Mutating an antibody Fv against a Penicillium spindle pole body component

The target is a spindle pole body component from Penicillium: MHLLEQFISLRYELIDSLTAWVNNSYFIPPEAMAIVLDKASQDISLYEDLGNGRFYYNCDQIKHILSFASHELRKKQRLTRDILRIMDNLVVRLRQLQIN

The starting Fv, with its heavy chain (HC) and light chain (LC) each numbered sequentially: VH: EVQLQESGPSLVKPSQTLSLTCSVTGDSNIRNELSWIRKFPGNKLEYMGYIFDERDIYYHPSLKSRISITRDTSKNQHYLQLSSVTTEDTATYYCANNGGRYWGEGTLVTVSA VL: DIVLTQSPATLSVTPGDSVSLSCRASQSVDKFLHWYQQKSHESPRLLIKYISSRLSGIPSRFSGSGSGTDFTLSINSVETEDFGMYFCQQDKTSLVTFGGGTKLEIK

Backbone model:
Amino acid sequence: MHLLEQFISLRYELIDSLTAWVNNSYFIPPEAMAIVLDKASQDISLYEDLGNGRFYYNCDQIKHILSFASHELRKKQRLTRDILRIMDNLVVRLRQLQIN
Amino acid sequence: EVQLQESGPSLVKPSQTLSLTCSVTGDSNIRNELSWIRKFPGNKLEYMGYIFDERDIYYHPSLKSRISITRDTSKNQHYLQLSSVTTEDTATYYCANNGGRYWGEGTLVTVSA
Amino acid sequence: DIVLTQSPATLSVTPGDSVSLSCRASQSVDKFLHWYQQKSHESPRLLIKYISSRLSGIPSRFSGSGSGTDFTLSINSVETEDFGMYFCQQDKTSLVTFGGGTKLEIK
Repeated sequence: MHLLEQFISLRYELIDSLTAWVNNSYFIPPEAMAIVLDKASQDISLYEDLGNGRFYYNCDQIKHILSFASHELRKKQRLTRDILRIMDNLVVRLRQLQIN
Repeated sequence: EVQLQESGPSLVKPSQTLSLTCSVTGDSNIRNELSWIRKFPGNKLEYMGYIFDERDIYYHPSLKSRISITRDTSKNQHYLQLSSVTTEDTATYYCANNGGRYWGEGTLVTVSA
Repeated sequence: DIVLTQSPATLSVTPGDSVSLSCRASQSVDKFLHWYQQKSHESPRLLIKYISSRLSGIPSRFSGSGSGTDFTLSINSVETEDFGMYFCQQDKTSLVTFGGGTKLEIK
């Protein structure tokens, strides 16, 4: 299924980007990472109906965390311990995100 | 893949400064955020503070006047200093990182005359 | 300070029983509630992060649930290696706090 494969690719790439950025292996400015987070939220909306209501709810939670992370990153303009914690929560939830 | 080990004296006299070192070894892709936690007799855990970098350090308010958390990134070591100790500071001291995914073995520090 | 109140303080069970451990926060911790196990003479072991996300290598008999201020750790069919202390922990703020713990012991 093309949509399922696209979703799996999106999730993988996002996890890798977030992990590399917080580990200082992928250096882009905070405002550019915030744009990545905003784009990711838009992209997840394309796939949130692939699964059941639990999947939709989990996608909605992830979108809220992405938006919050983007806001905090634009506000702080650097990685802080608080932002690292938000990014960690996001990565954990993305890894656990299952269609069924 | 990350290993943490606490080291320092196991016995400290009242009014002295407790000094502990946390040595971090293993996979180098782990961020240098490090926390100190202690466990009192009776199984009570207290989060003492963290260092993320020199601009992002936090101390528990009850310890703020007596605690220092520092690091030496060239040695992969983190340091806890707790001044003016009393017998109430007797506890097992732990370092932990990566949001609590890795913990040291802990070191019992007894404060006694 | 965000106070985490765990109940019961002690839970005596026979292997094979299913149990639920409660953690209540004095104010909302959002999703930033985590569960640890600590056996005698060992360091704390992280079981579950962010309410319900089990760490790699943690048996599926452990599960977490709840939201806001009320949280539960469930152990389906307790095994002998599960006896020990269980702590909830929040890190919504830099003032990280732990619950007082629940001792899971053999009946």

The structures and binding effects described here may be plausible, but all are computed, not measured.

1. Will HC F52G and R101N, with LC K92P and S94P, let the binder engage the target more strongly? Prediction: No, far less strongly. In the starting design, our reference, HC Phe52 in CDR-H2 rests against target Leu79, Thr80, Arg81 and Leu84, while HC Arg101 pairs with target Asp88. The LC Lys92 backbone hydrogen-bonds to target Arg85, and LC Ser94 grazes target Asp82. The variant has no reliable bound model. Glycine removes the ring and the prolines may distort CDR-L3, but their effects can't be separated.

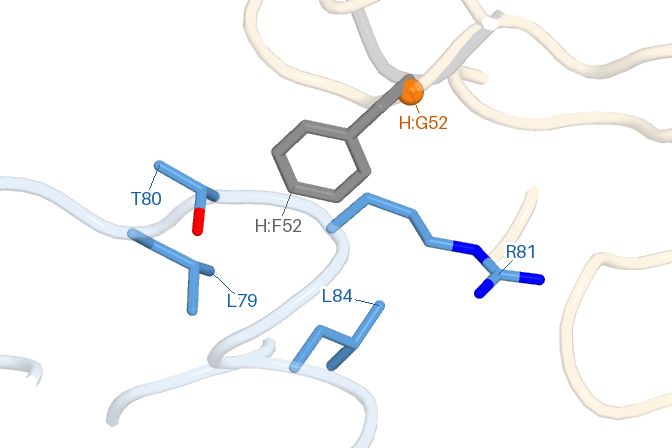
HC F52G beside target Leu79, Thr80, Arg81 and Leu84, with the old side chain gray, the new residue orange and the target blue. Here and below, any dashes link polar atoms that lie close in one sampled model; the description keeps to bonds found in a majority of the models.

2. Imagine the reference with only HC F52M. How would its affinity compare? Prediction: Much lower, with no dependable placement on the target. Methionine is hydrophobic but flexible, so the target patch from Leu79 to Leu84 probably needs the broad, rigid face of a ring.

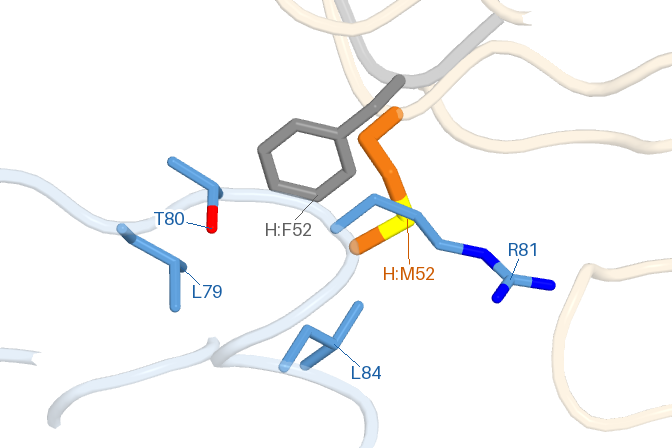
HC F52M with target Leu79, Thr80, Arg81 and Leu84.

3. Compare a variant carrying HC D56N, LC Y50L and LC S53F with the reference: which binds more tightly? Prediction: The reference, by far. HC Asp56 hydrogen-bonds to the backbone of target Arg81. In CDR-L2, LC Tyr50 hydrogen-bonds to target Asp88 and lies against Asp88, Asn89 and Val92, while LC Ser53 skims target Val92 and Gln96. The new contacts are uncertain, but leucine lacks both tyrosine's ring and its hydroxyl, making it one suspect.

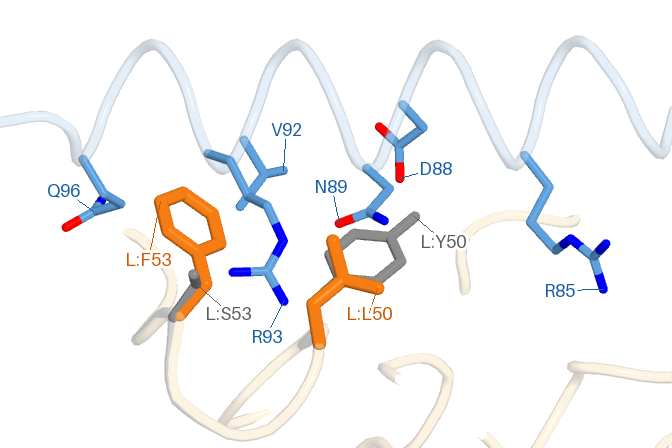
LC Y50L and S53F near target Asp88, Asn89, Val92 and Gln96.

4. Which direction does affinity move with HC F52Y, R55E and R101E plus LC K31R? Prediction: Sharply downward. HC Arg55 sits near target Arg78, so glutamate looks sensible there. However, HC R101E gives up the salt bridge to target Asp88, LC K31R keeps a positive charge at a position facing target Arg93, and HC F52Y adds a hydroxyl to a well-packed ring. No trustworthy complex emerges to show which matters.

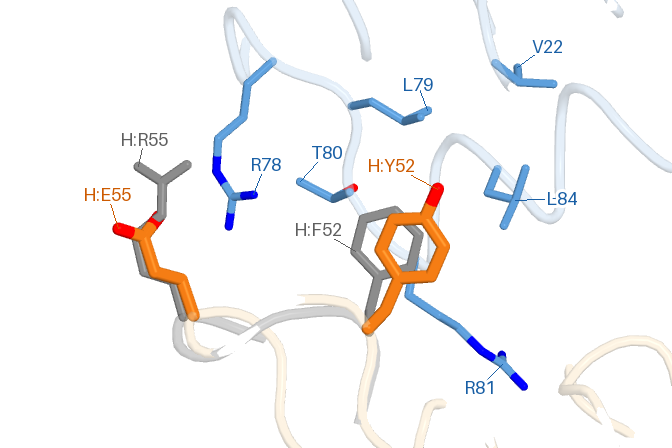
HC F52Y and R55E near target Arg78, Leu79, Arg81 and Leu84.

5. Will HC D56R alone strengthen the binder's hold? Prediction: No, it greatly weakens it, and the binding geometry is left unclear. HC Asp56 in CDR-H2 can accept a hydrogen bond from the backbone of target Arg81. An arginine side chain can't fill that role, and its charge is probably unwelcome near target Arg78 and Arg81.

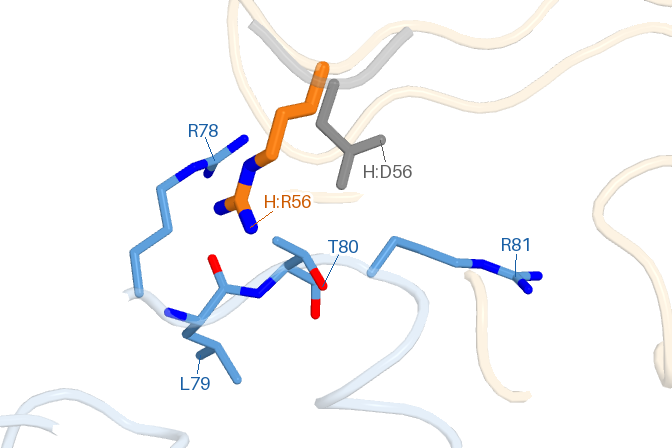
HC D56R beside target Arg78, Leu79, Thr80 and Arg81.

6. Suppose the only mutation is LC S53F. How does affinity compare? Prediction: Higher than the reference. Serine hardly reaches target Val92 and Gln96, whereas phenylalanine settles against Val92, plausibly burying a hydrophobic spot on the helix. This suggests that variant 3 suffers from one or both of its other mutations. LC S53F carries forward into the new reference.

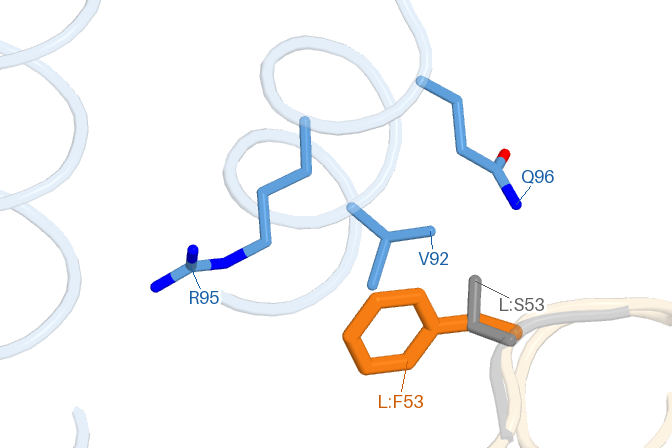
LC S53F with target Val92, Arg95 and Gln96.

7. Which binds more tightly, the HC R31Y variant or the reference? Prediction: The reference, by a wide margin. HC Arg31 in CDR-H1 leans on target Val22. A stiff ring may fit poorly where a flexible chain lies, though the variant's position is too uncertain to confirm that.

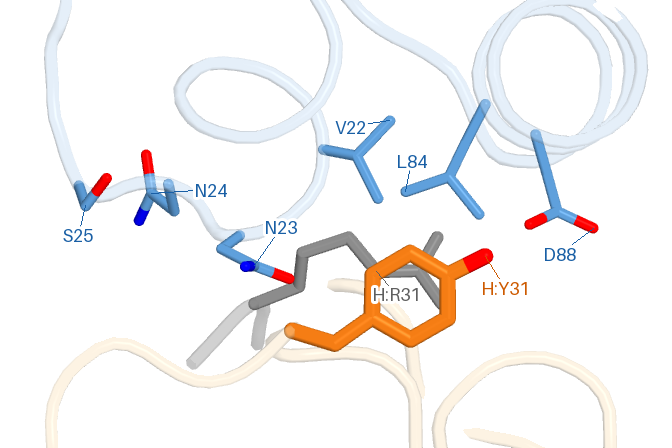
HC R31Y near target Val22, Asn23 and Asn24.

8. Where does affinity go with HC I30T and R55L plus LC S52N and S94E? Prediction: Upward. HC Leu55 only brushes target Arg78 but removes the positive charge beside it, and LC Asn52 turns a faint contact with target Gln96 into a hydrogen bond. These gains presumably outweigh the apparent costs: HC Thr30 loses a backbone hydrogen bond with target Asn23, LC Glu94 sits near the like-charged target Asp82, and LC Lys92 loses its bond to target Arg85. All four mutations join the reference.

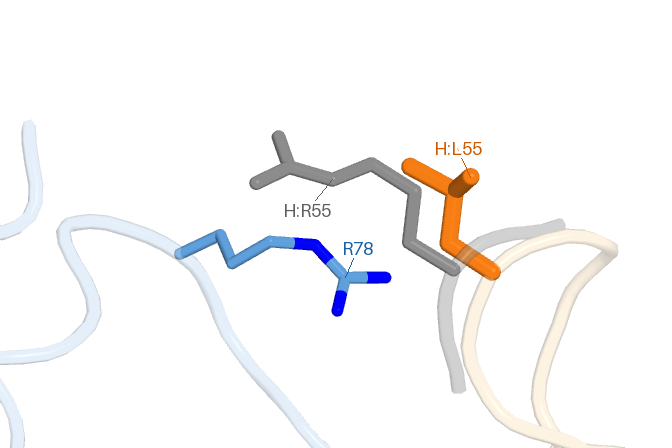
HC R55L next to target Arg78.

9. Will HC D53N with LC Y50H and N52H make the binder engage more strongly? Prediction: No, much less strongly. In the reference, HC Asp53 forms a salt bridge with target Arg78, LC Tyr50 bonds to target Asp88, and LC Asn52 bonds to target Gln96. Neutralizing the aspartate and reshaping both LC side chains could disturb all of these, although no clear bound structure is available to check.

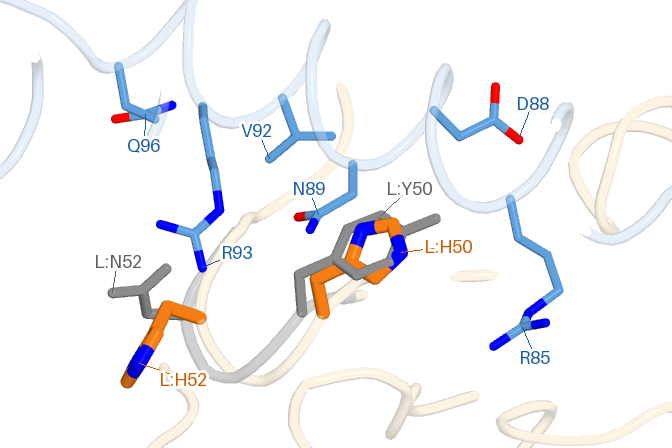
LC Y50H and N52H near target Asp88, Asn89, Val92 and Gln96.

10. Picture the reference with HC R31E, HC D53A and LC F53W. How would its affinity compare? Prediction: Far lower, with no settled binding mode. Alanine can't keep the salt bridge from HC Asp53 to target Arg78. HC R31E also reverses a charge beside target Val22, and tryptophan may be too bulky where LC Phe53 meets target Val92 and Gln96. Any of these could contribute.

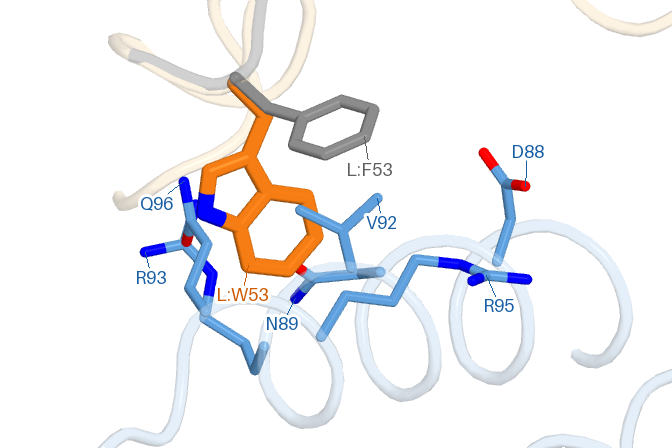
LC F53W near target Val92, Arg93, Arg95 and Gln96.

11. Set HC Y50W and F52Y plus LC F53I and D91E against the reference: which binds more tightly? Prediction: The reference does. HC Trp50 still lies against target Arg81, and HC Tyr52 keeps the phenylalanine's partners. LC Ile53 touches target Arg93 as well as Val92 and Gln96, while LC Glu91 keeps a backbone bond to target Arg85 and adds a salt bridge to Arg81. LC Tyr50 gains a bond to the target Arg85 backbone, but LC Asn52 loses its bond to target Gln96. These contacts don't readily explain the decline.

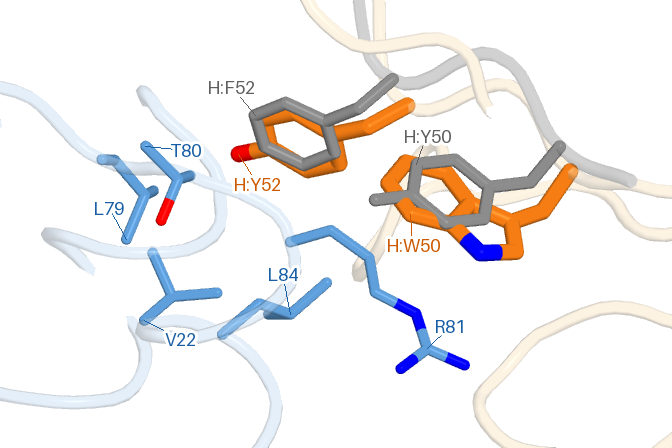
HC F52Y and Y50W with target Leu79, Thr80, Arg81 and Leu84.

12. Which way do HC Y50M, HC F52W and LC Y50F move affinity? Prediction: Steeply downward. HC Y50M removes a ring from beside target Arg81, HC F52W enlarges the ring that meets target Leu79 and Leu84, and LC Y50F deletes the hydroxyl suited to target Asp88. The variant can't be placed reliably, but the result suggests that these aromatic positions are selective as a group.

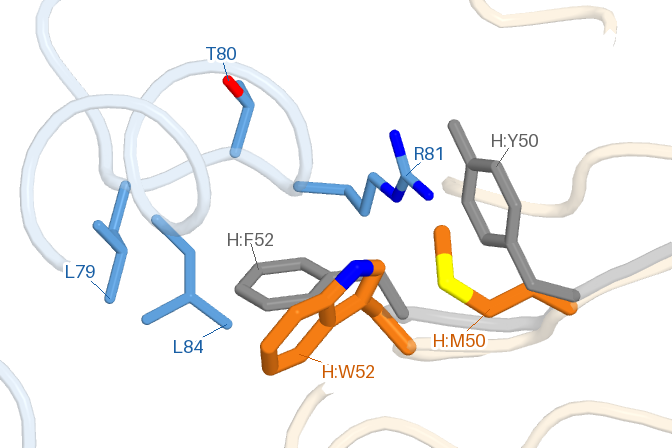
HC F52W and Y50M beside target Leu79, Thr80, Arg81 and Leu84.

13. Will LC D91Q let the binder grip more strongly? Prediction: No, far less strongly, and without a well-defined complex. LC Asp91 in CDR-L3 bonds to target Arg85 through its backbone, which glutamine could also do, so that contact doesn't explain the loss. Negative charge near target Arg81 and Arg85 may matter, and perhaps a short side chain too.

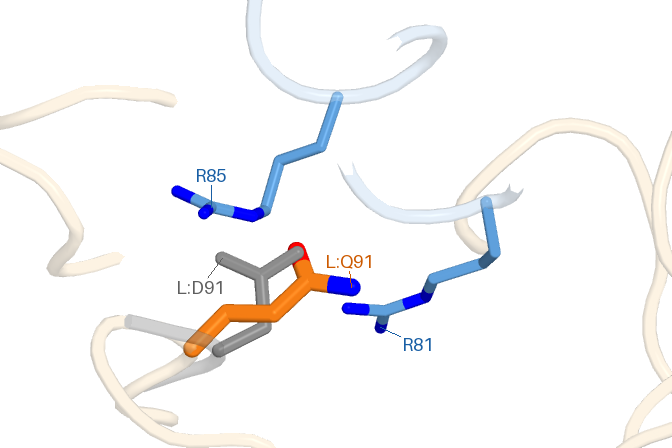
LC D91Q with target Arg81 and Arg85.

14. Imagine a version differing only by HC R101N, LC Y50K and LC F53I. How would its affinity compare? Prediction: Much lower than the reference. HC Arg101 and LC Tyr50, both partners of target Asp88, are replaced together, and LC Phe53 gives up its ring over target Val92 and Gln96. The new contacts are unresolved, but stripping both rings from CDR-L2 plausibly loosens its fit to the helix.

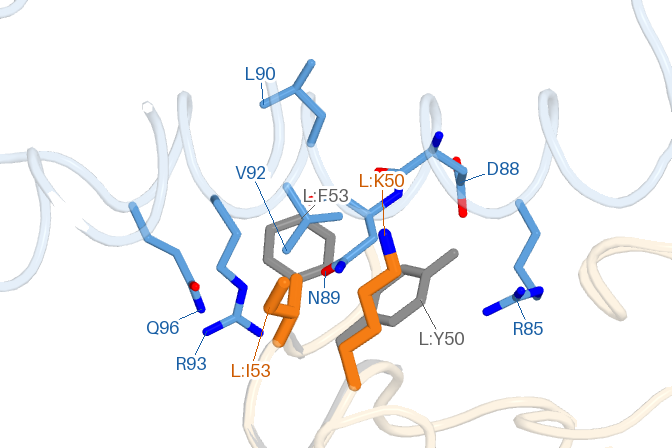
LC Y50K and F53I near target Asp88, Asn89, Val92 and Gln96.

15. Between the HC Y50R variant and the reference, which is the tighter binder? Prediction: The reference, by a long way. Like the tyrosine, HC Arg50 lies against target Arg81, but now positive charges meet, and HC Asp56 loses its bond to that residue's backbone. Repulsion is the likely cause. New links from LC Glu94 to target Arg81 and from HC Arg31 to target Asn24 apparently can't compensate.

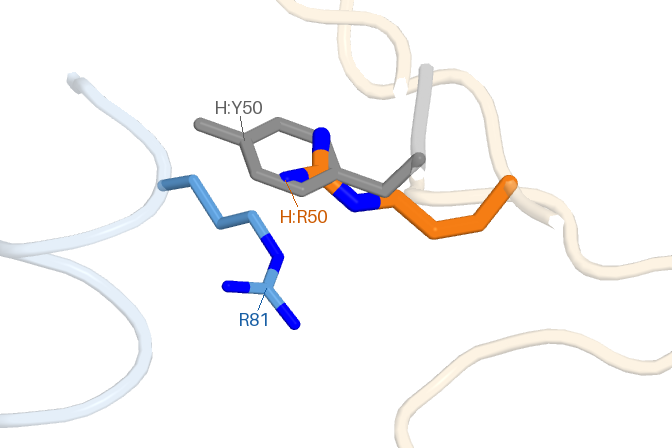
HC Y50R next to target Arg81.

16. Which direction does affinity take with HC E33D plus LC F32Y, I51V and F53Q? Prediction: Far downward, with no convincing bound arrangement. Shortening HC Glu33 may strain its salt bridge to target Arg81. LC Phe32, which rests on target Arg85 and Asn89, acquires a hydroxyl, and LC F53Q offers target Val92 a polar side chain. LC Ile51 has no consistent target contact. The blame can't be assigned to any one mutation.

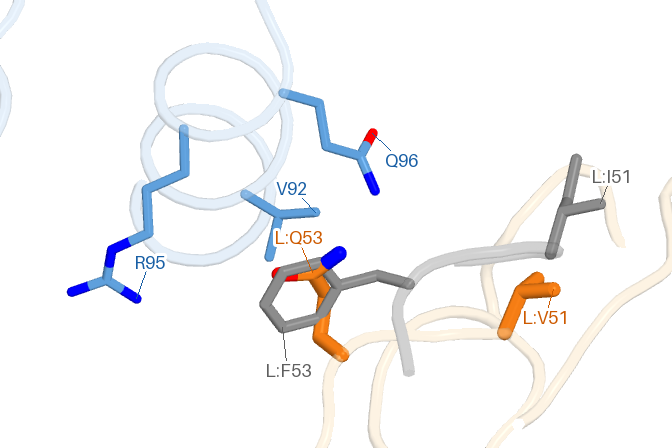
LC F53Q and I51V with target Val92, Arg95 and Gln96.

17. Will HC R31K with LC N52M and T93W give stronger engagement? Prediction: No, about the same. HC Lys31 touches target Asn24 where arginine touches Val22, and LC Met52 drops the hydrogen bond to target Gln96. LC Trp93 gains a backbone bond to target Arg85, where threonine has no lasting contact, and LC Lys31 trades its closeness to target Arg93 for a bond to Gln61. Gains and losses may cancel, and the reference stays unchanged.

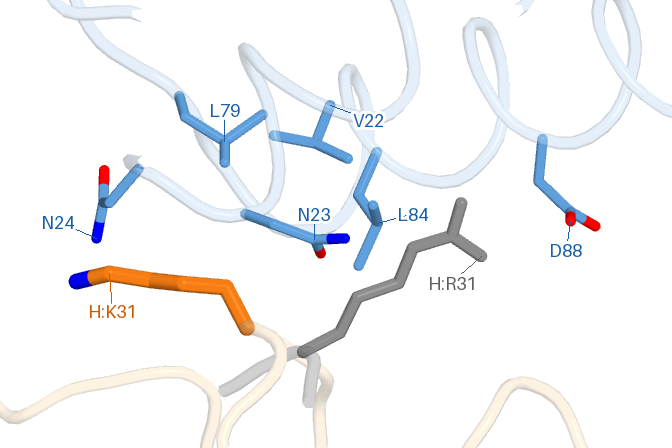
HC R31K near target Val22, Asn23 and Asn24.

18. Consider the reference with HC R101E, LC K31D and LC T93S. How would its affinity compare? Prediction: Far higher. In CDR-L1, LC Asp31 replaces lysine's like-charge encounter with a salt bridge to target Arg93 and also hydrogen-bonds to target Asn89. In CDR-H3, HC Glu101 loses the salt bridge to target Asp88 and now shares its charge, but LC Lys49 in the framework takes over that pairing. HC Glu33 gains a salt bridge to target Arg85, LC Phe32 reaches target Ile86, and LC Ser93 lightly touches target Arg81 and Asp82. LC K31D is the most appealing explanation, though no variant isolates it. All three mutations are kept.

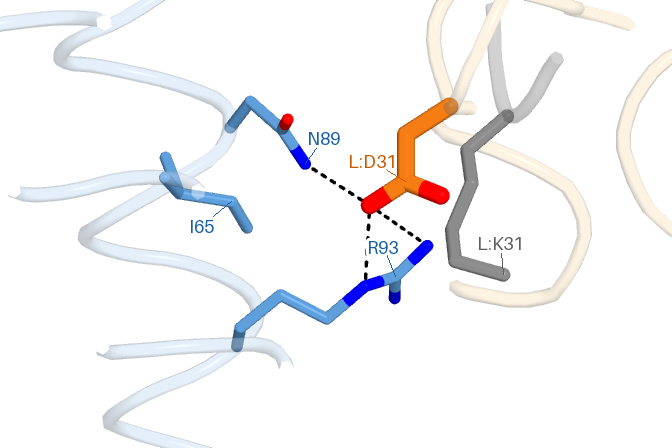
LC K31D with target Ile65, Asn89 and Arg93.

Variant 18 is the best design overall and is predicted to bind far more strongly than the start. It carries HC I30T, R55L and R101E with LC K31D, S52N, S53F, T93S and S94E.

Its sequence is: VH: EVQLQESGPSLVKPSQTLSLTCSVTGDSNTRNELSWIRKFPGNKLEYMGYIFDELDIYYHPSLKSRISITRDTSKNQHYLQLSSVTTEDTATYYCANNGGEYWGEGTLVTVSA VL: DIVLTQSPATLSVTPGDSVSLSCRASQSVDDFLHWYQQKSHESPRLLIKYINFRLSGIPSRFSGSGSGTDFTLSINSVETEDFGMYFCQQDKSELVTFGGGTKLEIK

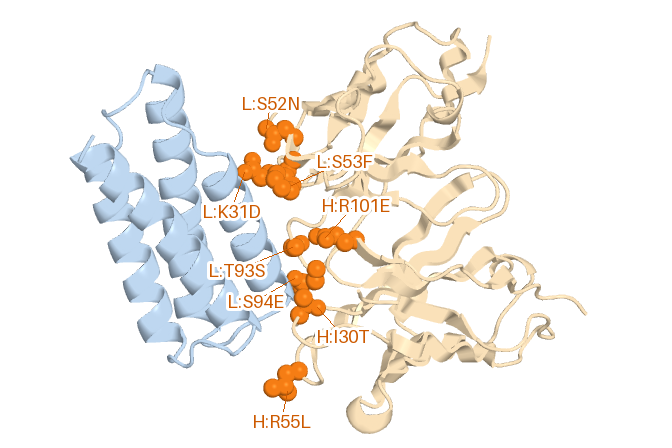
The whole final complex, with the target pale blue, the binder pale orange and side chains that differ from the start as orange spheres.

So what does this target want? The predictions favor acidic side chains facing its arginines: HC Asp53 for target Arg78, HC Glu33 for target Arg81 and Arg85, and LC Asp31 for target Arg93. They also favor keeping HC Asp56 at the backbone of target Arg81 and LC Asp91 beside target Arg85, both supported by single mutations. Target Asp88 is served by LC Tyr50 and a positive partner, which in the final model is LC Lys49.

They favor aromatic rings for packing, too. HC Phe52 covers target Leu79, Thr80, Arg81 and Leu84, with HC Tyr50 alongside target Arg81. LC Phe32, Tyr50 and Phe53 follow the target helix from Arg85 to Gln96, where LC Asn52 adds hydrogen bonding. The phenylalanine over target Val92 is the only predicted gain traced to a single mutation.

The predictions argue against placing positive charge beside the target's arginines, especially at HC positions 50 and 56, and against methionine at HC 52 or tyrosine at HC 31. Every variant that replaces LC Tyr50 or HC Asp53 also fares badly, though always alongside other mutations. The favored approach keeps the central rings and acids, relieves like-charge pairs at the target's arginines, and fills out light contacts at the rim.